# Editing an antibody against a KEOPS complex subunit

The target is a KEOPS complex subunit from a Thermoprotei archaeon: MEISLTIRVDAASTLVAKALSEALEPDNVQLPERVQLAVRVRGEILEISLRSSDIGSLLNTMNDILSCLQPALKLSLKHS

The starting Fv, with heavy (HC) and light (LC) chains each numbered sequentially: VH: EVQLVESGGGLIQPGGSLRLSCVVSGFTVSSHGMSWIRQAPGKGLEWVSVIYKLGRILYADSVKGRFTISRDSSQNTLYLQMNSLRAEDTAVYYCARQGYYFSAWGQGTLVTVSS VL: DIQMTQSPSPLSASVGDRVTITCQASQDFIGYLNWYQQKPGKAPKLLIHDYDELYAGVPSRFSGSGSGTDFTFTISSLQPEDIATYYCQQLTYNGSTFGGGTKVEIK

Co-folded model of the target and the binder:
Amino acid sequence: MEISLTIRVDAASTLVAKALSEALEPDNVQLPERVQLAVRVRGEILEISLRSSDIGSLLNTMNDILSCLQPALKLSLKHS
Amino acid sequence: EVQLVESGGGLIQPGGSLRLSCVVSGFTVSSHGMSWIRQAPGKGLEWVSVIYKLGRILYADSVKGRFTISRDSSQNTLYLQMNSLRAEDTAVYYCARQGYYFSAWGQGTLVTVSS
Amino acid sequence: DIQMTQSPSPLSASVGDRVTITCQASQDFIGYLNWYQQKPGKAPKLLIHDYDELYAGVPSRFSGSGSGTDFTFTISSLQPEDIATYYCQQLTYNGSTFGGGTKVEIK
């Protein structure tokens, strides 16, 4: 059995979407061996794709990803 | 300017050991993922190993247990320790800076494993 | 492990021709697909990343497309300086695999 999860984040700008993707570079995510991950920016949308046969690992990875995004999102939302 | 310079290649007999070095400049070796890629003469590219920024290490199955990747931030150098060398390890060895792709490559160093 | 199969190999074409190289993965994967150019005696150079994104400074005659297990690299009008071997690369957070390469020659 294989479970897929797609998270689409409307970042409201390409600049914010790219900043969020940088927080998820391979070096910034502890990825379990059983979990596949890809991160893609399309316009103002950040698309995060996950796949695993282990739902526990999938959920843990999702939580880690959201935790990585929180600081980057806070820094990216200022207006000048 | 980003530069990667490999060294330590040479001729070695089967069963021997060799350590490759990759001296980097323009960035700190520990601030990015770093990979070794090899290419046998007249053949294609084969990924060998990576060390990620936070120290996670992966190896290709063909070299597991025989090769060890490491780095030394004080010398800004990536290493590949190659033990129990075989004829099929003969290749040009490249180091490369890794992210979502290999953005910068060295010139390569030749390792020849032959009796 | 995911195997990457490139075709054709080798490939002969004339200057000005449209050149198409395909790369097929042995199974669907979640990750990245990149294309590199390598000239004899030189390290590979990145041309296309994330299947269709042109790397900085790369001429627009180079393009990539595809999804799932089937990926295509195109040179819209072959130039003499495009004589090289081209490699696809599957890259994931857990490792990487290259295709076997396609040597492009001028006939």
């Amino acid at each position: 059995m294989e479970i897929s999860l797609t998270i689409r984040v409307d970042a409201a700008s390409t600049l914010v979407a790219k900043a969020l993707s940088e927080a998820l570079e391979p070096d910034n995510v502890q990825l379990p061996e059983r979990v596949q991950l890809a991160v893609r920016v399309r316009g103002e949308i950040l698309e995060i794709s996950l796949r695993s046969s282990d739902i526990g690992s999938l959920l843990n990875t999702m939580n880690d990803i959201l935790s990585c995004l929180q600081p980057a999102l806070k820094l990216s939302l200022k207006h000048s | 300017e980003v530069q990667l310079v490999e060294s330590g290649g040479g001729l070695i007999q089967p069963g021997g050991s060799l350590r490759l070095s990759c001296v980097v400049s323009g960035f700190t070796v520990s601030s990015h993922g770093m990979s070794w890629i090899r290419q046998a003469p007249g053949k294609g590219l084969e990924w060998v190993s990576v060390i990620y920024k936070l120290g996670r290490i992966l190896y290709a199955d063909s070299v597991k247990g025989r090769f060890t990747i490491s780095r030394d931030s004080s010398q800004n150098t990536l290493y590949l320790q190659m033990n129990s060398l075989r004829a099929e390890d003969t290749a040009v060895y490249y180091c490369a800076r890794q992210g979502y792709y290999f953005s910068a490559w060295g010139q390569g160093t030749l390792v020849t494993v032959s009796s | 492990d995911i195997q990457m199969t490139q075709s054709p190999s080798p490939l002969s074409a004339s200057v000005g021709d449209r050149v198409t190289i395909t790369c097929q993965a042995s199974q669907d994967f979640i990750g990245y697909l990149n294309w590199y150019q390598q000239k004899p005696g030189k390290a590979p150079k990145l041309l296309i990343h994330d299947y269709d994104e042109l790397y900085a400074g790369v001429p627009s005659r180079f393009s990539g497309s595809g999804s799932g297990t089937d990926f295509t690299f195109t040179i819209s009008s072959l130039q003499p300086e495009d004589i090289a071997t081209y490699y696809c690369q599957q890259l994931t957070y857990n490792g990487s695999t290259f295709g076997g390469g396609t040597k492009v020659e001028i006939k």

All structures and changes in binding here are predictions, not measurements.

## Round 1: HC L54K, LC N94H

What happens to binding with HC L54K and LC N94H? It likely goes up, and this becomes the running best. In CDR-H2, leucine only grazed target Asp27, whereas lysine lies against that acidic residue and hydrogen-bonds to it and Asn28. In CDR-L3, histidine keeps asparagine's bond to the target's Val35 backbone, adds one to the Pro32 backbone and rests against Leu31 and Glu33. Either edit could explain the gain.

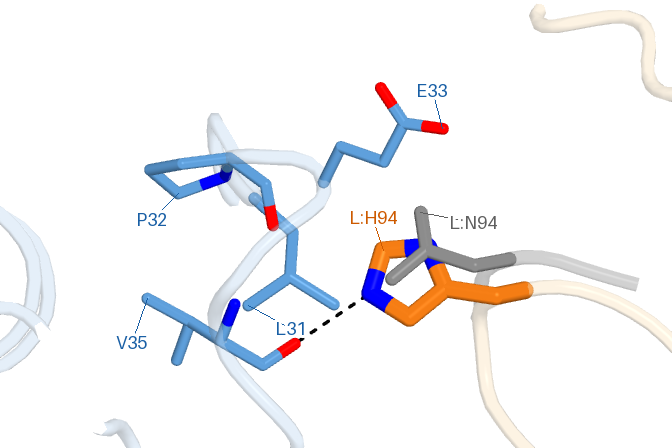
LC N94H beside Leu31, Pro32, Glu33 and Val35, with the old side chain gray, the new one orange and target residues blue. The close-ups each come from a single predicted structure, whose polar contacts are dashed; some don't hold up in repeat predictions, and the text doesn't count them.

## Round 2: LC Y32E/H94Y

Following LC Y32E/H94Y, how does the binder compare with the running best? It is predicted to bind far worse. LC Tyr32, in CDR-L1, covered target Ala38 and bonded to the Val39 backbone, while LC His94 held the loop from Leu31 to Val35. The variant cannot be placed reliably, so its contacts offer no explanation.

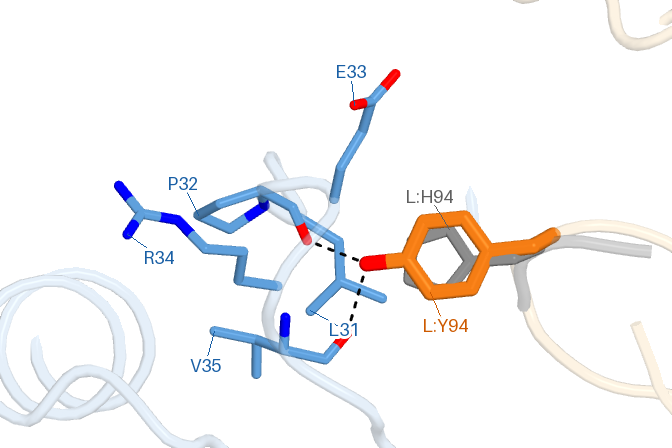
LC H94Y with the target loop from Leu31 to Val35.

## Round 3: HC Y52M/K54H, LC Y32K

Do HC Y52M/K54H and LC Y32K reduce binding? No, predicted binding holds, and the running best stays. Methionine, in CDR-H2, covers target Pro26 and Asp27 as tyrosine did, and histidine still reaches Asp27 and Asn28. LC Lys32 leaves Ala38 but keeps the Val39 backbone bond. Neighboring gains and losses may cancel out.

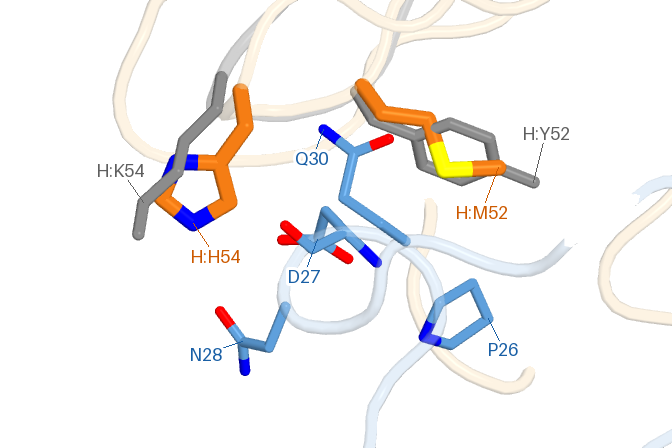
HC Y52M/K54H near target Pro26, Asp27 and Asn28, with the old binder overlaid on the new pose.

## Round 4: LC I30L

Would LC I30L tighten or loosen the grip? Neither, likely, so isoleucine stays. Both side chains lie across the target strands at Gln36 to Ala38, Ser49 and Arg51, and leucine also reaches Leu50. This CDR-L1 position appears to accept either hydrophobic shape.

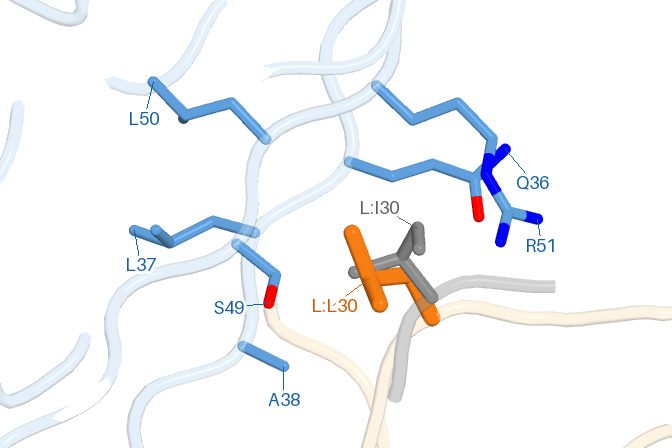
LC I30L against target Gln36 to Ala38 and Ser49 to Arg51.

## Round 5: HC R56L, LC Y93F

What becomes of binding with HC R56L and LC Y93F? It likely stays put, and neither is kept. Leucine, in CDR-H2, loses arginine's backbone bond to target Asp27. Phenylalanine, in CDR-L3, lacks the hydroxyl that bonded to the Leu24 backbone but still nestles among Pro26, Leu31 and Leu37. That hydrophobic contact may be enough here.

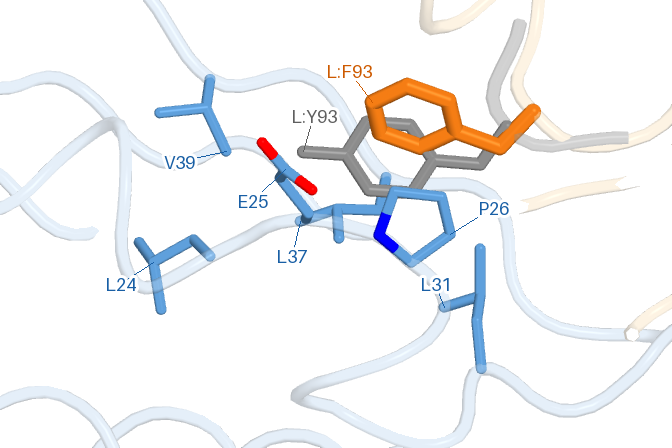
LC Y93F among target Leu24, Pro26, Leu31 and Leu37.

## Round 6: HC Y100L, LC H94Q

After HC Y100L and LC H94Q, how does the binder compare? It is expected to bind comparably, leaving the running best unchanged. HC Tyr100, in CDR-H3, only skims the target, as does leucine. Glutamine loosens histidine's hold on the target's Leu31 to Val35 loop, and the contacts do not explain why this costs so little.

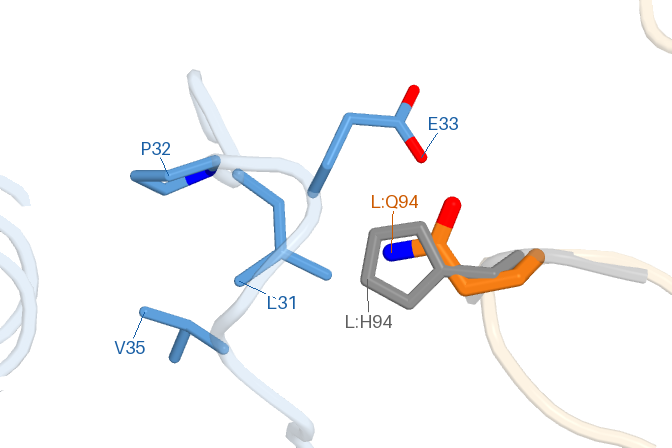
LC H94Q beside target Leu31, Pro32, Glu33 and Val35.

## Round 7: HC Y52F

Does HC Y52F weaken binding? No, it holds in the model, and tyrosine stays. Both rings rest against target Pro26 and Asp27, so the hydroxyl seems dispensable.

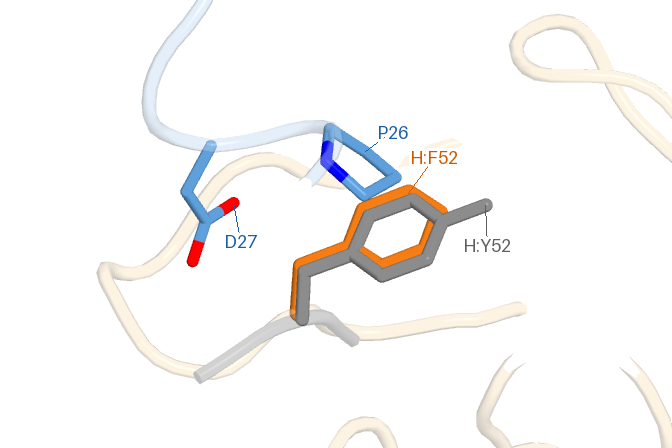
HC Y52F beside target Pro26 and Asp27.

## Round 8: LC F29I/Y51F/Y93H

Would LC F29I/Y51F/Y93H tighten or loosen the grip? Loosen it, by prediction, so all are dropped. LC position 29 remains peripheral, and LC Phe51, in CDR-L2, settles closer to target Arg40. Histidine keeps tyrosine's partners and adds a bond to the Leu37 backbone. Its polar ring may suit these hydrophobic neighbors less well, though it is not tested alone.

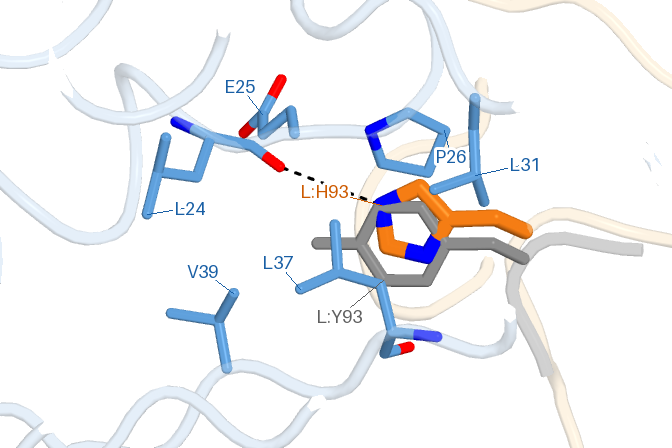
LC Y93H among target Leu24, Pro26, Leu31 and Leu37.

## Round 9: LC Y93Q

What happens to binding in the LC Y93Q variant? It likely goes down, so tyrosine stays. Glutamine still meets target Pro26, Leu31 and Leu37 but loses the Leu24 backbone bond. Phenylalanine also lacked that bond without evident cost, so the likelier problem is a polar amide in hydrophobic surroundings.

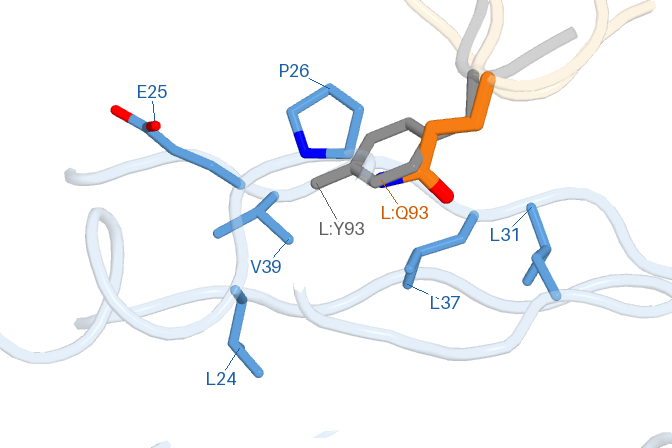
LC Y93Q among target Leu24, Pro26, Leu31 and Leu37.

## Round 10: LC D28N/H94Q

With LC D28N/H94Q, how does the binder fare against the running best? It is predicted to bind worse and is set aside. In CDR-L1, neutral asparagine trades aspartate's salt bridge to target Arg51 for a backbone bond. Glutamine retains only histidine's Val35 backbone bond. Since LC H94Q was tolerated in round 6, suspicion falls on the lost charge, without proof.

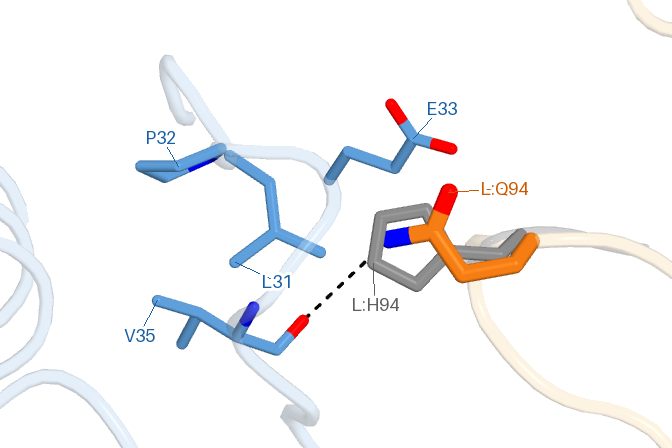
LC H94Q next to target Leu31, Pro32, Glu33 and Val35.

## Round 11: HC Y52F, LC Y93L

Do HC Y52F and LC Y93L reduce binding? No, computed binding holds, and the running best remains. Phenylalanine keeps target Asp27 but leaves Pro26, which HC Tyr100 now touches. Leucine gives up the Leu24 backbone bond while preserving hydrophobic contact with Pro26, Leu31 and Leu37, apparently sufficient in this setting.

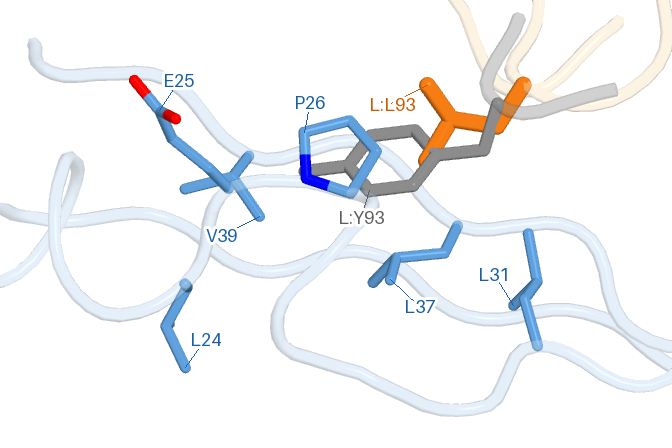
LC Y93L among target Leu24, Pro26, Leu31 and Leu37.

## Round 12: LC D52E

Would LC D52E strengthen or weaken the hold? Neither, likely, and it is not kept. This CDR-L2 position has no lasting contact with the target, whichever acid occupies it.

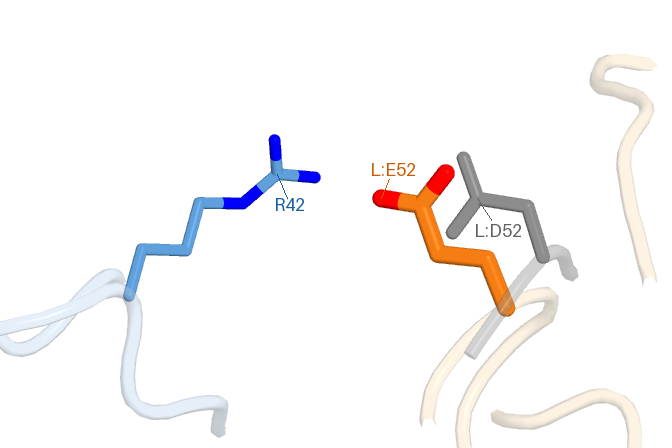
LC D52E with target Arg42.

## Round 13: HC R56T, LC Y93M

Where does binding go with HC R56T and LC Y93M? Likely down, so both are dropped. Threonine loses arginine's backbone bond to target Asp27, and HC Lys53 loses its own. Methionine keeps Pro26, Leu31 and Leu37 but not the Leu24 bond. Round 5 tolerated similar losses, so the HC Lys53 bond or methionine's flexibility may make the difference.

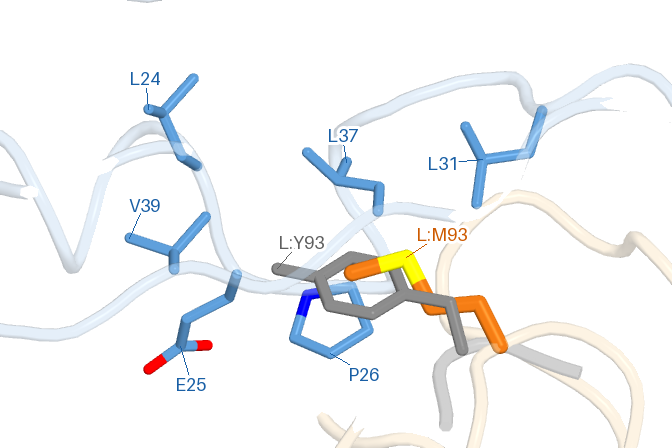
LC Y93M among target Leu24, Pro26, Leu31 and Leu37.

## Round 14: LC D28T/I30D

Following LC D28T/I30D, how does the binder compare? It is expected to bind worse, and the running best stands. Threonine gives up the salt bridge to target Arg51. LC Asp30 takes it over but abandons isoleucine's contact with Leu37, Ala38 and Ser49, while bonds around Asp27 also rearrange. A relocated charge probably cannot replace that hydrophobic cover.

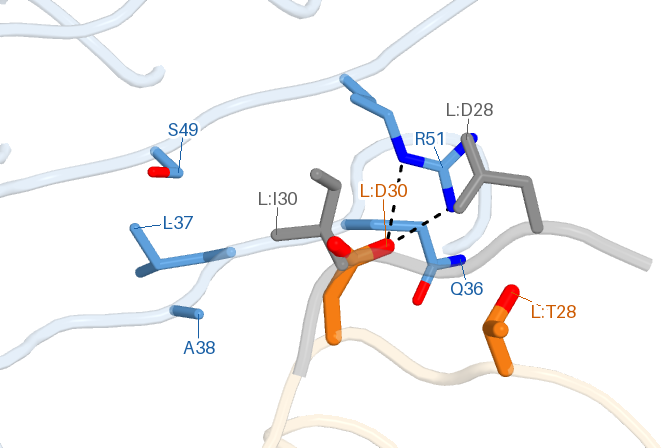
LC D28T/I30D near target Gln36, Leu37, Ala38, Ser49 and Arg51.

## Round 15: HC R56K

Does HC R56K reduce binding? No, predicted binding rises greatly, making this the running best. Lysine keeps the backbone bond to target Asp27 and adds a bond to the Pro26 backbone, while LC Tyr93 gains contact with Val29. Both residues are positive, so the benefit probably comes from how lysine's compact tip fits against this short helix.

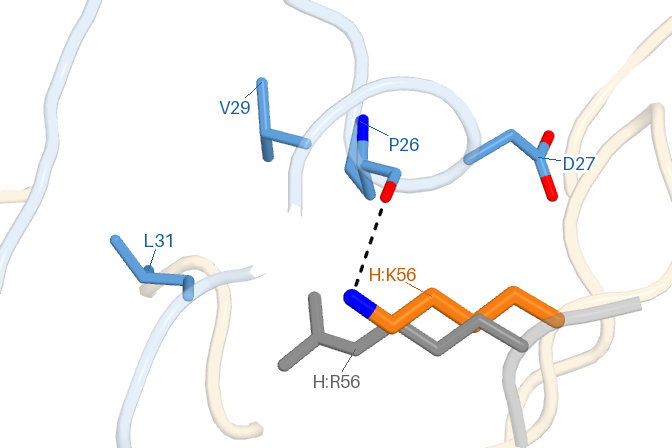
HC R56K near target Pro26, Asp27, Val29 and Leu31.

## Round 16: LC Y93L

Would LC Y93L now tighten or loosen the grip? Loosen it sharply, the model says, so tyrosine stays. Leucine loses target Leu24 and Val29, and HC Lys56 loses its Pro26 bond. The same edit was tolerated in round 11, suggesting that the lysine's benefit depends on the tyrosine.

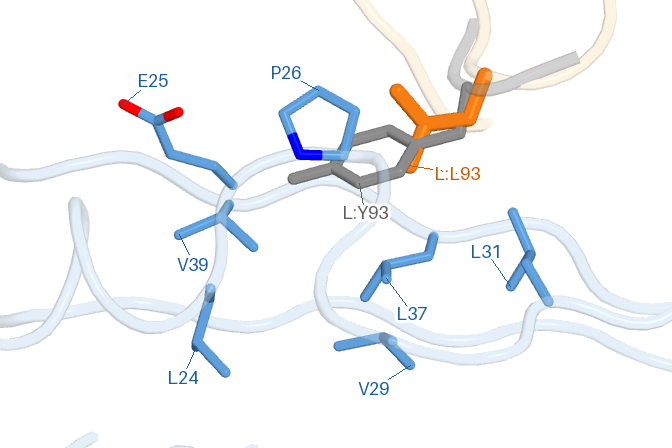
LC Y93L among target Leu24, Pro26, Val29, Leu31 and Leu37.

## Round 17: HC K56Q, LC D28Y/G31Y

What happens to binding with HC K56Q and LC D28Y/G31Y? It likely falls steeply, and none is kept. Glutamine leaves target Pro26 and Asp27 for Gln30. LC Tyr28 leans on Arg51 but cannot form a salt bridge, and LC Tyr31, in CDR-L1, loses glycine's backbone bond to Arg40. Any of these could contribute.

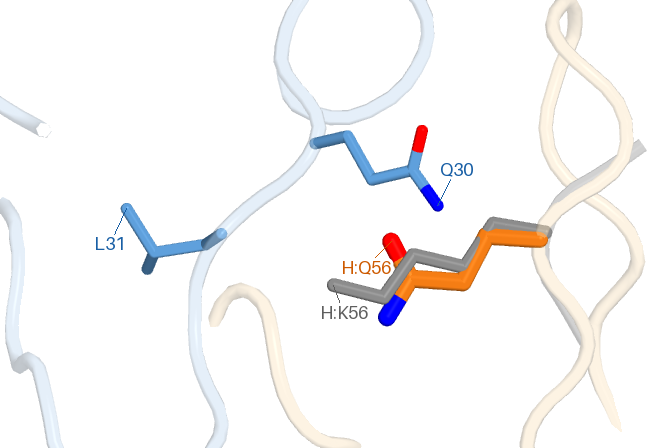
HC K56Q near target Gln30 and Leu31, with the old binder overlaid on the new pose.

## Round 18: HC S103D, LC F29M/Y51Q

After HC S103D and LC F29M/Y51Q, how does the binder compare? It is predicted to bind better and becomes the running best. HC position 103, in CDR-H3, makes no lasting target contact, and the LC positions only brush the target before and after. The gain may be indirect: HC Lys56 adds a bond to the target's Val29 backbone, and LC Ile30 reaches Leu50 and shifts its backbone bond from Gln36 to Arg40. No edit can be credited individually.

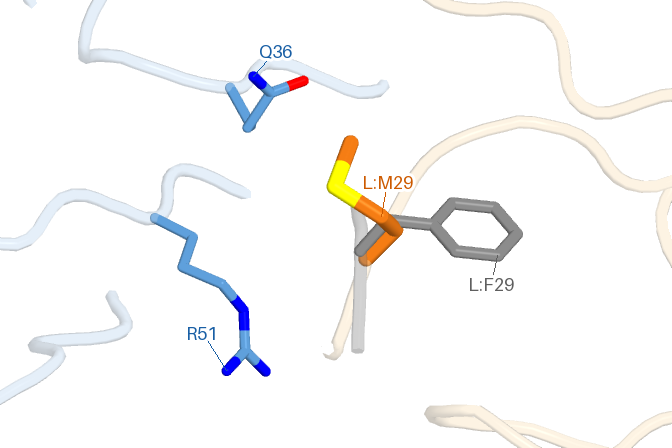
LC F29M near target Gln36 and Arg51.

## What this target wants

The best design carries HC L54K/R56K/S103D and LC F29M/Y51Q/N94H. It is predicted to bind far better than the start, with a confidently modelled interface.

Its sequence: VH: EVQLVESGGGLIQPGGSLRLSCVVSGFTVSSHGMSWIRQAPGKGLEWVSVIYKKGKILYADSVKGRFTISRDSSQNTLYLQMNSLRAEDTAVYYCARQGYYFDAWGQGTLVTVSS VL: DIQMTQSPSPLSASVGDRVTITCQASQDMIGYLNWYQQKPGKAPKLLIHDQDELYAGVPSRFSGSGSGTDFTFTISSLQPEDIATYYCQQLTYHGSTFGGGTKVEIK

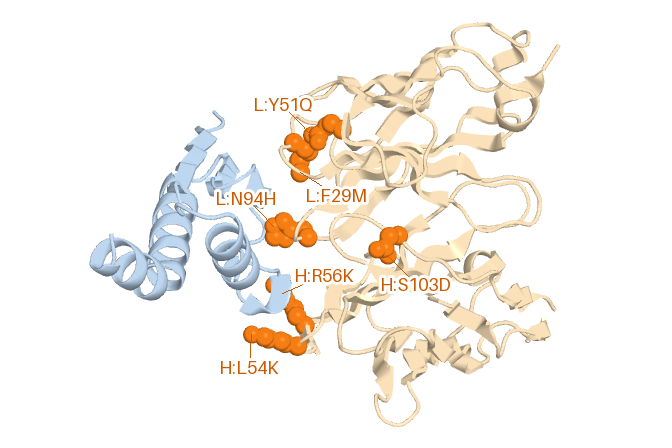
The final complex, with the target pale blue, the binder pale orange and changed side chains as orange spheres.

Around the target's Glu25 to Val29, the predictions favor a lysine-rich CDR-H2. HC Lys53 pairs with Glu25, HC Lys54 meets Asp27 and Asn28, and HC Lys56 bonds to the target backbone, clearly outdoing arginine. HC position 52 tolerates several large nonpolar side chains.

Among target Pro26, Val29, Leu31 and Leu37, they favor LC Tyr93, especially alongside HC Lys56. LC His94 holds the adjoining loop, though glutamine can be tolerated there.

Along the target strands, they favor hydrophobic isoleucine or leucine at LC position 30, with acidic LC Asp28 and Asp50 facing Arg51 and Arg40. LC Gly31 and Tyr32 add hydrogen bonds to Arg40 and the Val39 backbone.

They weigh against polar replacements at LC position 93, or leucine there once HC Lys56 is present. Combinations that remove LC Asp28, make LC position 30 or 32 acidic, or put tyrosine at LC position 31 or 94 also fare worse, although those edits are never tested alone.